# Fitting a Minibinder to Chloramphenicol 3-O Phosphotransferase

An arginine-rich surface poses a mixed chemical problem, because each arginine offers a positive charge, hydrogen-bond donors and a stretch of hydrocarbon. This site on chloramphenicol 3-O phosphotransferase, from Pseudomonadota, scatters such side chains among acidic and nonpolar ones, across both helices and loops.

Target sequence: MADLTEIAIVLHGPTSAGKSSLANALQDGSDVPMFHISLDAFVEMSRRRDMRSGEELNQALALHHLNLQSTLKRVAASHFGIVLDLVLRDTSALEACISALAPRRTYVIGVGCPLDVLEERERSRPDRGEGMARSQFGHPAYSRPYSMRLDTSTCSPEEGAQRIRSFINAQTE

The binder has 78 residues and three helices, and starts as: PPEKAKEYMKKLRELAQKVVDAADKNFADPSKQKELNKAYDEFVEIEEKLYLYEDYPEVKELLEELNDLIWENSRYFR

This is the structural model for those sequences.
């Protein structure tokens, strides 16, 4: 069995993909206490409505990203398991999170669902996109090479967690 | 709600879509950050005026709807 203190699991995908339920199932099946860490938990420490300008909103979001990275670094140095739950479409921000988990071996799991299919259909329209960011939104960011991919519409959270554990154990033995 | 509040409601829906569109452009090209900030500043200006009418159920519902829309898309602002 993989040593959960020497790895980190990253669930990467859109907000509707079921990542939180999958993270809970990973915690339920873990032999060691596991932290479920998400960018959303940090972002919810502030309120969008209180932000008086786009510059101030961006400053707050920058702090949330830095606090997330600092938290990842601290927990990665502990004996606890880690499942990181990310929507992030910015490749450099994702890589910063992975770097913060060093020296743990990171497994980045691509998590999708039926919503991904709808976004893919919109993107694949033959002669135009909806808008530049919308037509590329679901495809480029979530088309990166993952350790494995999981379609949450095909399994329960518990079954998905088991597939991830089996995959990771196969990689370490 | 008063006609002035209804005018602000219509304007705020338009500005919310402008913020979303600007966020999509910024995600694709980070040099567009200034356009996103400007769009958000315009949204906030009208939002603050509409907030004075939040006791009307229709206004409160719209403010919550547009807050959720912007919040969901704020993950692209970085």
């Amino acid at each position: 069995m993989a040593d959960l203190t020497e790895i980190a699991i990253v669930l990467h995908g859109p907000t509707s993909a079921g990542k939180s339920s999958l993270a809970n199932a990973l915690q339920d099946g873990s032999d060691v206490p596991m932290f479920h860490i998400s960018l959303d938990a940090f972002v919810e420490m502030s309120r969008r409505r209180d932000m008086r300008s786009g510059e101030e909103l961006n400053q707050a979001l920058a702090l949330h990203h830095l606090n997330l990275q600092s938290t990842l670094k601290r927990v990665a140095a502990s004996h606890f398991g880690i499942v990181l739950d990310l929507v992030l479409r910015d490749t450099s921000a994702l890589e910063a999170c992975i770097s913060a988990l060093a020296p743990r071996r990171t497994y980045v799991i691509g998590v999708g669902c039926p919503l991904d299919v709808l976004e893919e259909r919109e993107r694949s329209r033959p002669d135009r996109g909806e808008g530049m960011a919308r037509s590329q939104f679901g495809h480029p960011a979530y088309s990166r090479p993952y350790s494995m991919r999981l379609d949450t519409s095909t399994c329960s959270p518990e079954e998905g967690a088991q597939r991830i554990r089996s995959f990771i154990n196969a990689q370490t033995e | 709600p008063p006609e002035k509040a209804k005018e602000y409601m219509k304007k705020l829906r338009e500005l919310a879509q402008k913020v979303v569109d600007a966020a999509d452009k910024n995600f694709a090209d980070p040099s567009k950050q200034k356009e996103l900030n400007k769009a958000y500043d315009e949204f906030v200006e009208i939002e603050e005026k509409l907030y004075l009418y939040e006791d009307y159920p229709e206004v409160k519902e719209l403010l919550e709807e547009l807050n959720d829309l912007i919040w969901e898309n704020s993950r692209y602002f970085r």

Each step in this ranked series compares a mutation with the baseline, meaning the best design so far. All structures and outcomes here come from a model, and none has been measured.

## Helix 2 and the target's arginine cluster

What happens when V44E puts an acid on the binder's helix 2? The variant comes out far behind in the prediction, and valine stays. Binder Val44 rests against target Arg52, so an opposite charge might seem attractive. The model finds no reliable placement for the variant, however, and we can only infer that this spot prefers a compact nonpolar group.

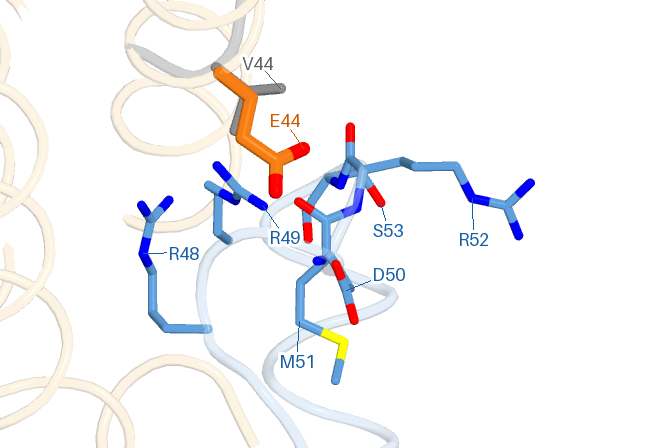
V44E is laid onto the earlier design's pose beside target Arg48 through Ser53, with the old side chain gray, the new one orange and target residues blue. Each close-up shows one of several predicted models, with close polar atoms joined by dashes; the text follows the consensus of the predictions, so the two can differ.

How does Y51E fare, farther along the same helix? It is superior by the score and becomes the baseline. Binder Tyr51 lies against target Arg49 and hydrogen-bonds to it, while Glu51 keeps the packing and forms salt bridges with target Arg49 and Arg52. Binder Glu47, Glu48 and Glu54 also gain salt bridges within this cluster, suggesting that an acidic patch complements it well.

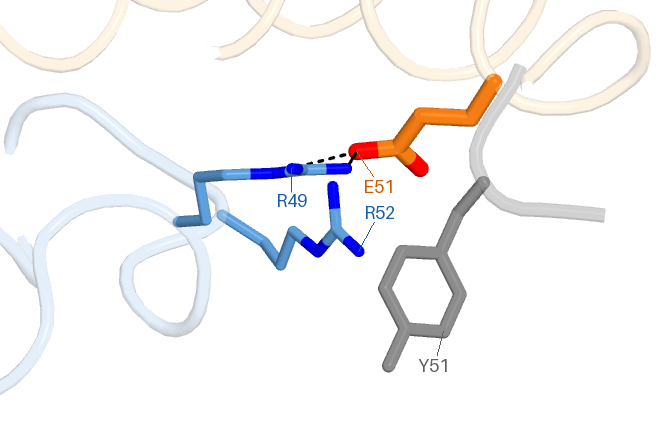
Y51E is shown with target Arg49 and Arg52.

## Polar positions across the helices

Does it matter if D24N removes a charge from helix 1? This mutation comes out ahead in the prediction and is carried forward. Binder Asp24 has no stable partner, whereas Asn24 hydrogen-bonds to the backbone of target Glu130 and sits against target Ser135. An amide can donate a hydrogen bond, which a carboxylate cannot, and is probably easier to place near an acid. Elsewhere, binder Phe27 and Pro30 gain packing with target Val87 and Arg89 respectively, though binder Gln33 loses its hydrogen bond to target Asn58.

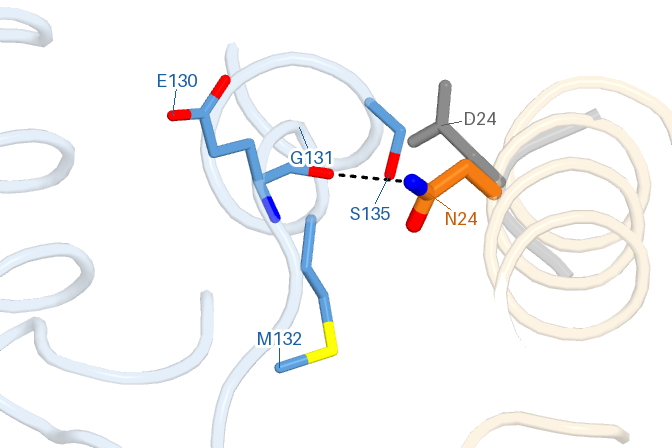
D24N appears near target Glu130, Gly131, Met132 and Ser135, with the old binder laid onto the new pose.

What if N67Q lengthens an amide on helix 3? The result is inferior by the score, so the baseline stands. Binder Asn67 hydrogen-bonds to target Arg48 and leans on target Arg49, but Gln67 only grazes them. Since the functional group is unchanged, the extra methylene probably carries it out of position.

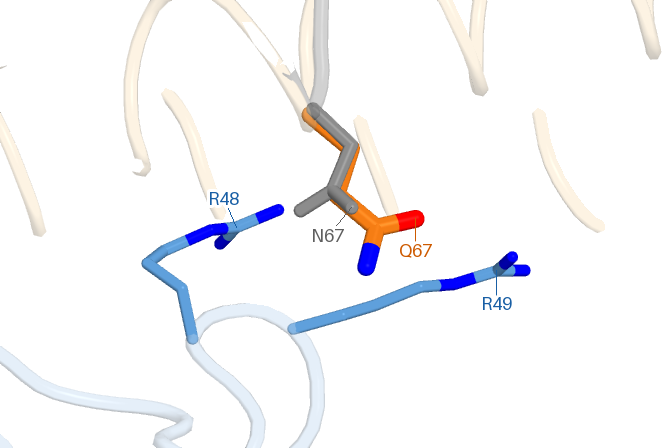
N67Q is drawn beside target Arg48 and Arg49.

Next, what does N73K do by adding a positive charge to helix 3? It comes out about level in the prediction and is not kept. Binder Asn73 only brushes target Gly129 and Met132, while the longer lysine settles against Met132. A backbone hydrogen bond from binder Phe27 to target Arg89 disappears, which may offset any gain.

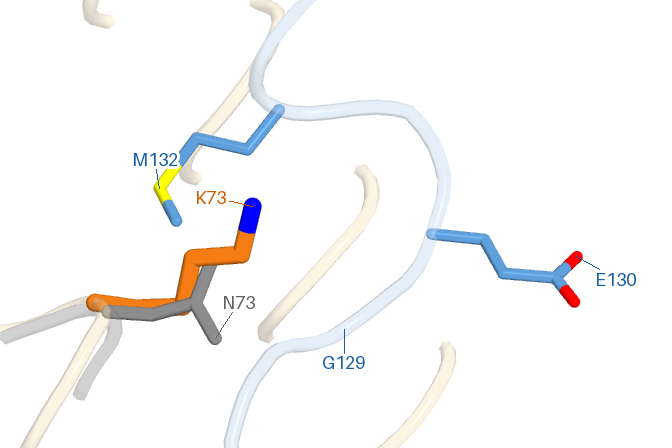
N73K is shown with target Gly129, Glu130 and Met132.

Back on helix 2, how does E51Q compare? The amide comes out behind in the prediction, and glutamate remains. Binder Glu51 pairs with target Arg49 and Arg52, whereas Gln51 holds no lasting contact. Binder Asn26 and Phe27 also lose backbone hydrogen bonds to target Arg89. Glutamine is nearly the same shape as glutamate, so this result, together with the tyrosine comparison, points to charge as the useful property.

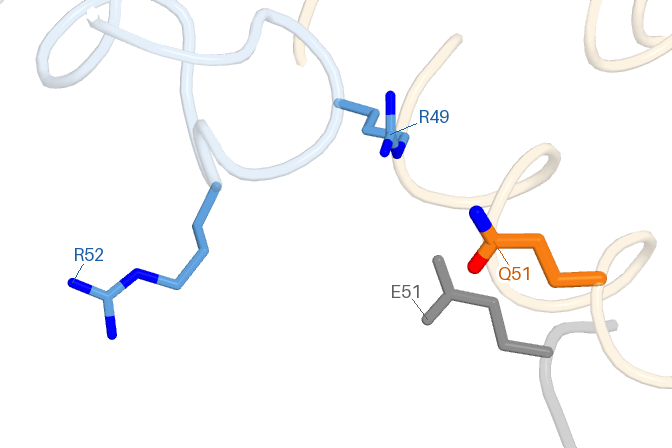
E51Q is pictured with target Arg49 and Arg52.

## The binder's tail and the target's loops

What follows when F77L trades a ring for a smaller branched side chain in the binder's tail? Leucine is superior by the score and joins the baseline. Binder Phe77 packs against target Leu57, yet Leu77 merely skims target Arg89, so the local contacts do not explain the gain. Elsewhere, binder Asn26, Asn67 and Trp71 gain contacts with target Arg89, Arg48 and Met51 respectively, while binder Ser74, Arg75 and Tyr76 lose some packing. The smaller residue may let the wider interface settle differently.

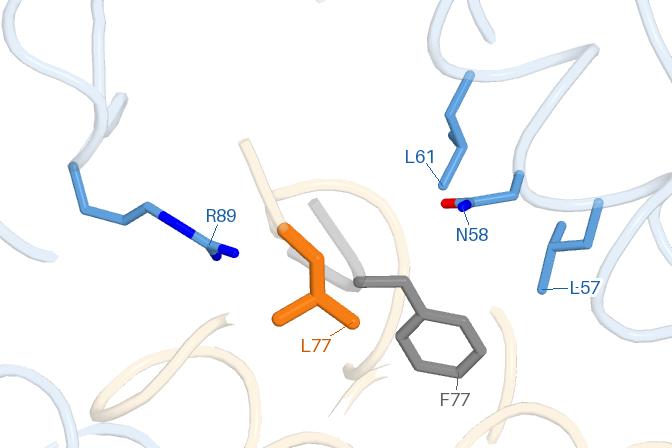
F77L is shown among target Leu57, Asn58, Leu61 and Arg89.

How does the design respond when N24G removes a side chain from helix 1? By the score it is far inferior, so asparagine is retained. Binder Asn24 rests on target Ser135, while Gly24 has only a glancing contact with target Arg89. Binder Phe27 loses its packing with target Val87 and Gln136, and binder Arg75 ends up near the like charge of target Arg128. Glycine may both remove a locating contact and loosen the helix.

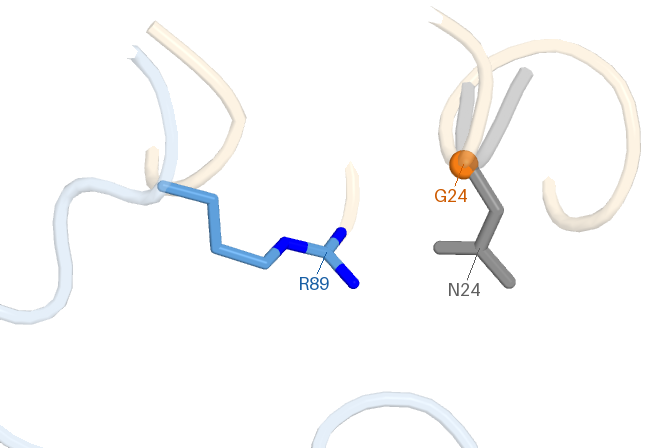
N24G appears with target Arg89, with the old binder laid onto the new pose.

Does R75K, exchanging one positive residue for another in the tail, make a difference? The score is essentially unchanged, and the baseline keeps arginine. Binder Arg75 forms salt bridges with target Asp40 and Glu44 and lies against target Val43. Lysine preserves the Asp40 and Val43 contacts, suggesting that the bridge to Glu44 adds little.

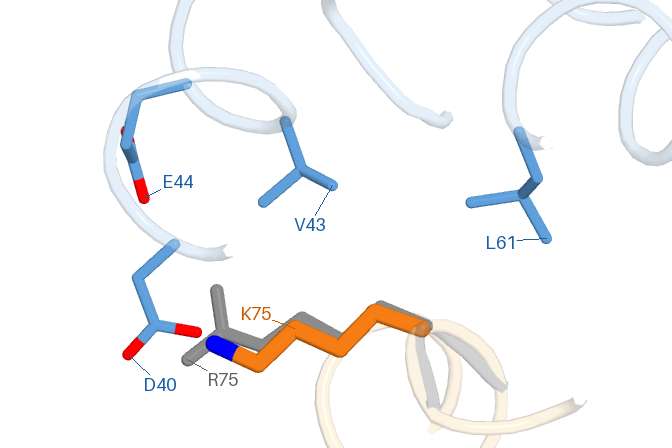
R75K is drawn with target Asp40, Val43, Glu44 and Leu61.

And what of N73T, which places a short branched residue on helix 3? The prediction is roughly a tie, and the mutation is set aside. In this comparison both binder Asn73 and Thr73 touch target Met132. Binder Glu72 gains packing there too, while binder Leu69 and Trp71 lose theirs with target Arg128 and Met51 respectively, an apparently even exchange.

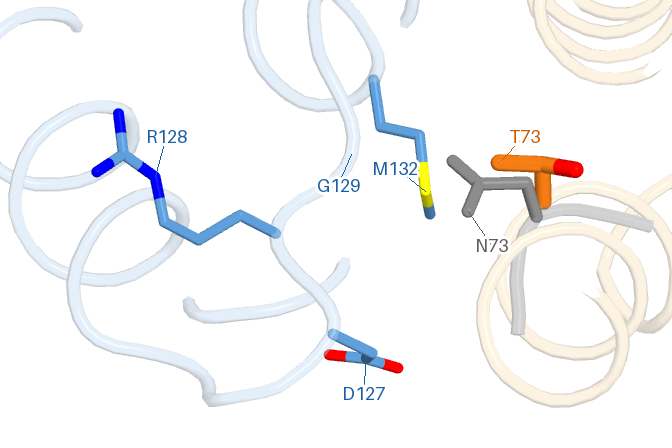
N73T is shown near target Asp127, Arg128, Gly129 and Met132.

## Helix 2 and the loop leading into it

What does a shorter acid do on helix 2, in V44D? It falls far behind in the prediction, leaving valine in place. Binder Asp44 gives up valine's packing on target Arg52 for a salt bridge with target Arg48. Meanwhile, binder Tyr40 loses its hydrogen bonds to the target's Arg48 side chain and to the backbone at Arg48 and Met51. Both acids fare badly here, which suggests that a new salt bridge cannot repay the disturbance of a closely fitted patch.

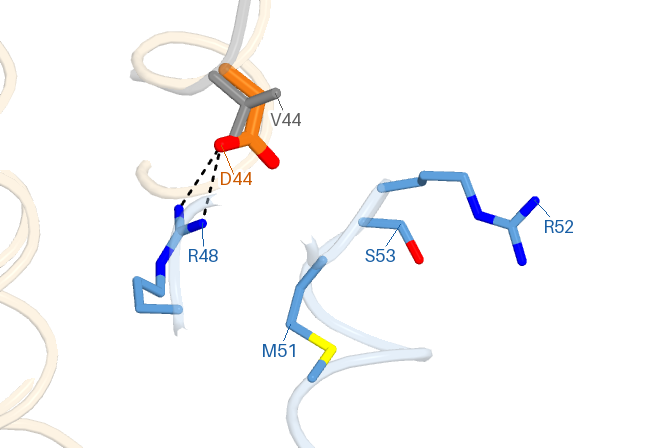
V44D is pictured with target Arg48, Met51, Arg52 and Ser53.

How does L36F fare, enlarging a nonpolar residue near the start of helix 2? Phenylalanine comes out ahead in the prediction and enters the baseline. Binder Leu36 makes no consistent contact with the target, but Phe36 reaches target Leu57, plausibly burying more nonpolar surface. Binder Arg78 also gains packing with target Leu61, although both it and binder Asn26 lose a hydrogen bond to target Arg89.

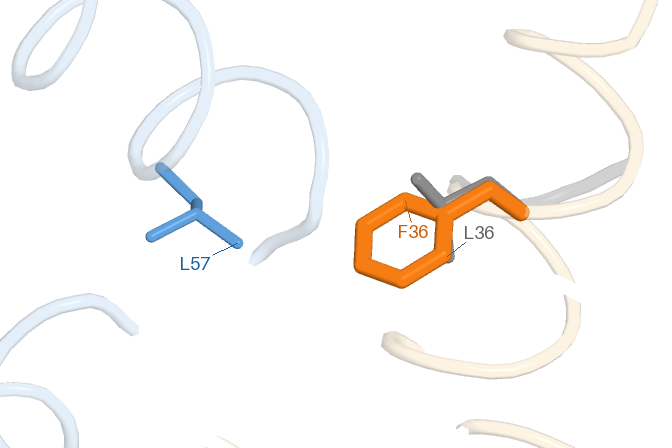
L36F is shown beside target Leu57.

What comes of P30E, in the loop between helices 1 and 2? The variant is inferior by the score and is dropped. Binder Pro30 nestles against target Arg89, whereas Glu30 finds no steady partner despite its complementary charge. Nearby contacts rearrange: binder Asn24 switches its hydrogen bond from the target's Glu130 backbone to Ser135, and binder Phe27 leaves target Val87. Proline's rigidity may help hold this region in register.

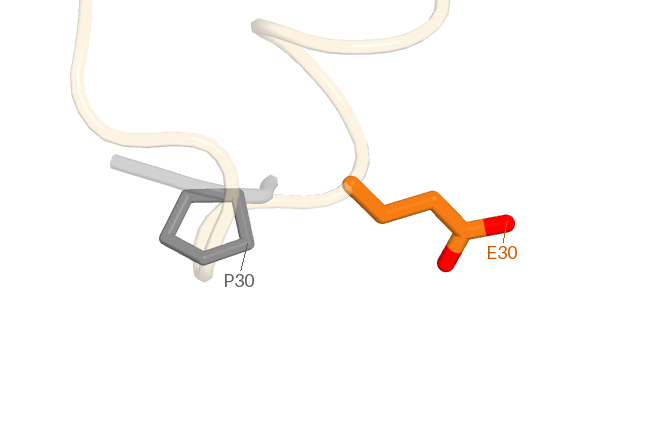
P30E is shown with the old binder laid onto the new pose and no target residue near enough to draw.

## Where helix 3 meets the tail

What is the effect of Y76V, which shrinks a tail residue? Neither design comes out clearly ahead in the prediction, so tyrosine stays. Binder Tyr76 lies against target Thr15 and Val87 and hydrogen-bonds to target Asp40, while Val76 scarcely reaches target Thr15, Val87 and Gln136. Binder Arg78 trades its packing on target Leu61 for a backbone hydrogen bond with target Arg89. These contacts leave it unclear why losing the ring costs so little.

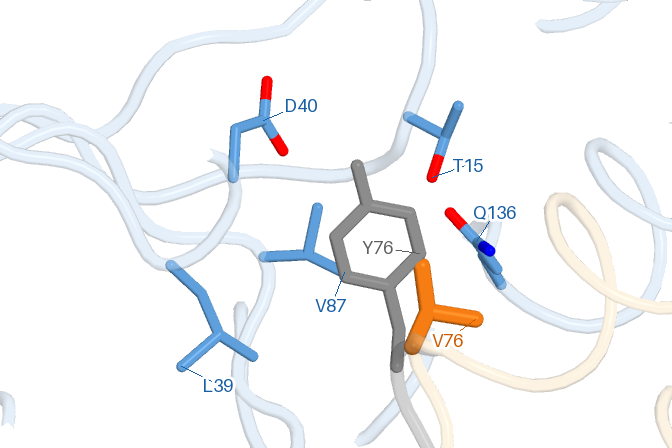
Y76V is drawn among target Thr15, Leu39, Asp40, Val87 and Gln136.

Does N73V, a nonpolar mutation on helix 3, change the ranking? It is about equal by the score and is not adopted. Binder Val73 packs against target Met132, where Asn73 only skirts the surrounding loop, but binder Leu69 loses contact with target Arg128. As with lysine and threonine, touching this methionine seems to bring no net benefit.

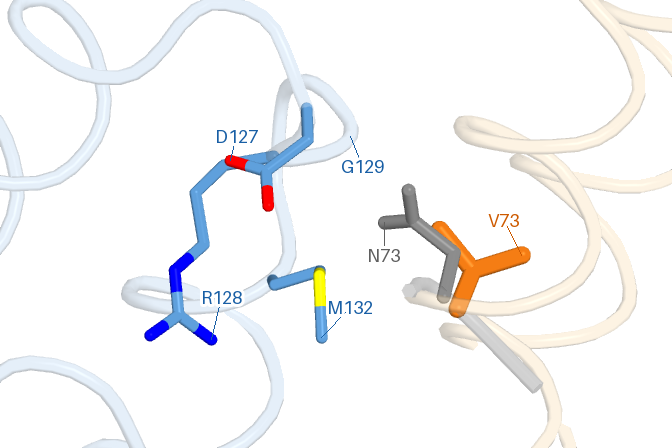
N73V appears with target Asp127, Arg128, Gly129 and Met132.

## The interface as a whole

The best design carries D24N/L36F/Y51E/F77L and comes out far ahead of the start in the prediction, with a confidently modelled interface.

Final sequence: PPEKAKEYMKKLRELAQKVVDAANKNFADPSKQKEFNKAYDEFVEIEEKLELYEDYPEVKELLEELNDLIWENSRYLR

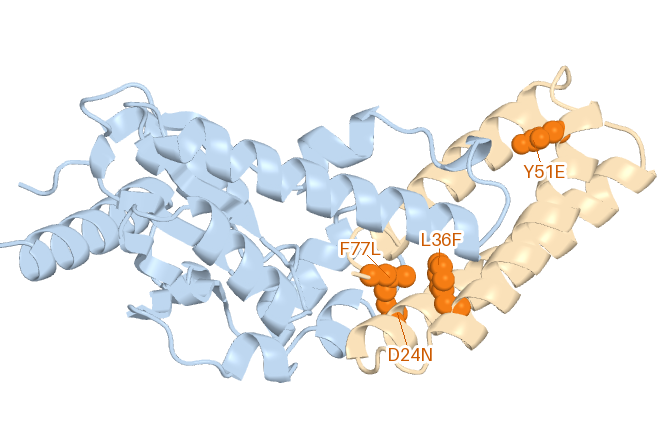
The final complex shows the target in pale blue and the binder in pale orange, with the D24N/L36F/Y51E/F77L side chains as orange spheres.

Around the target's Arg48, Arg49 and Arg52, the predictions favor an acid at binder position 51, a compact nonpolar residue at 44 and a short amide at 67. Binder Tyr40 and Trp71 make extensive modelled contacts in this region, as binder Phe27 does around target Arg89, although none of them is tested by mutation.

Elsewhere, the predictions favor a neutral hydrogen-bond donor at binder position 24, proline at 30, an aromatic ring at 36 reaching target Leu57, and leucine over phenylalanine at 77. Binder position 75 accepts either arginine or lysine, and positions 73 and 76 tolerate the replacements tried.

The binder choices to avoid, by these predictions, are acids at 44 and glycine at 24 above all, followed by aspartate at 24, glutamate at 30 and glutamine at 51 or 67. A nearby target arginine is not enough reason to add a negative charge, since some positions appear better served by packing against it.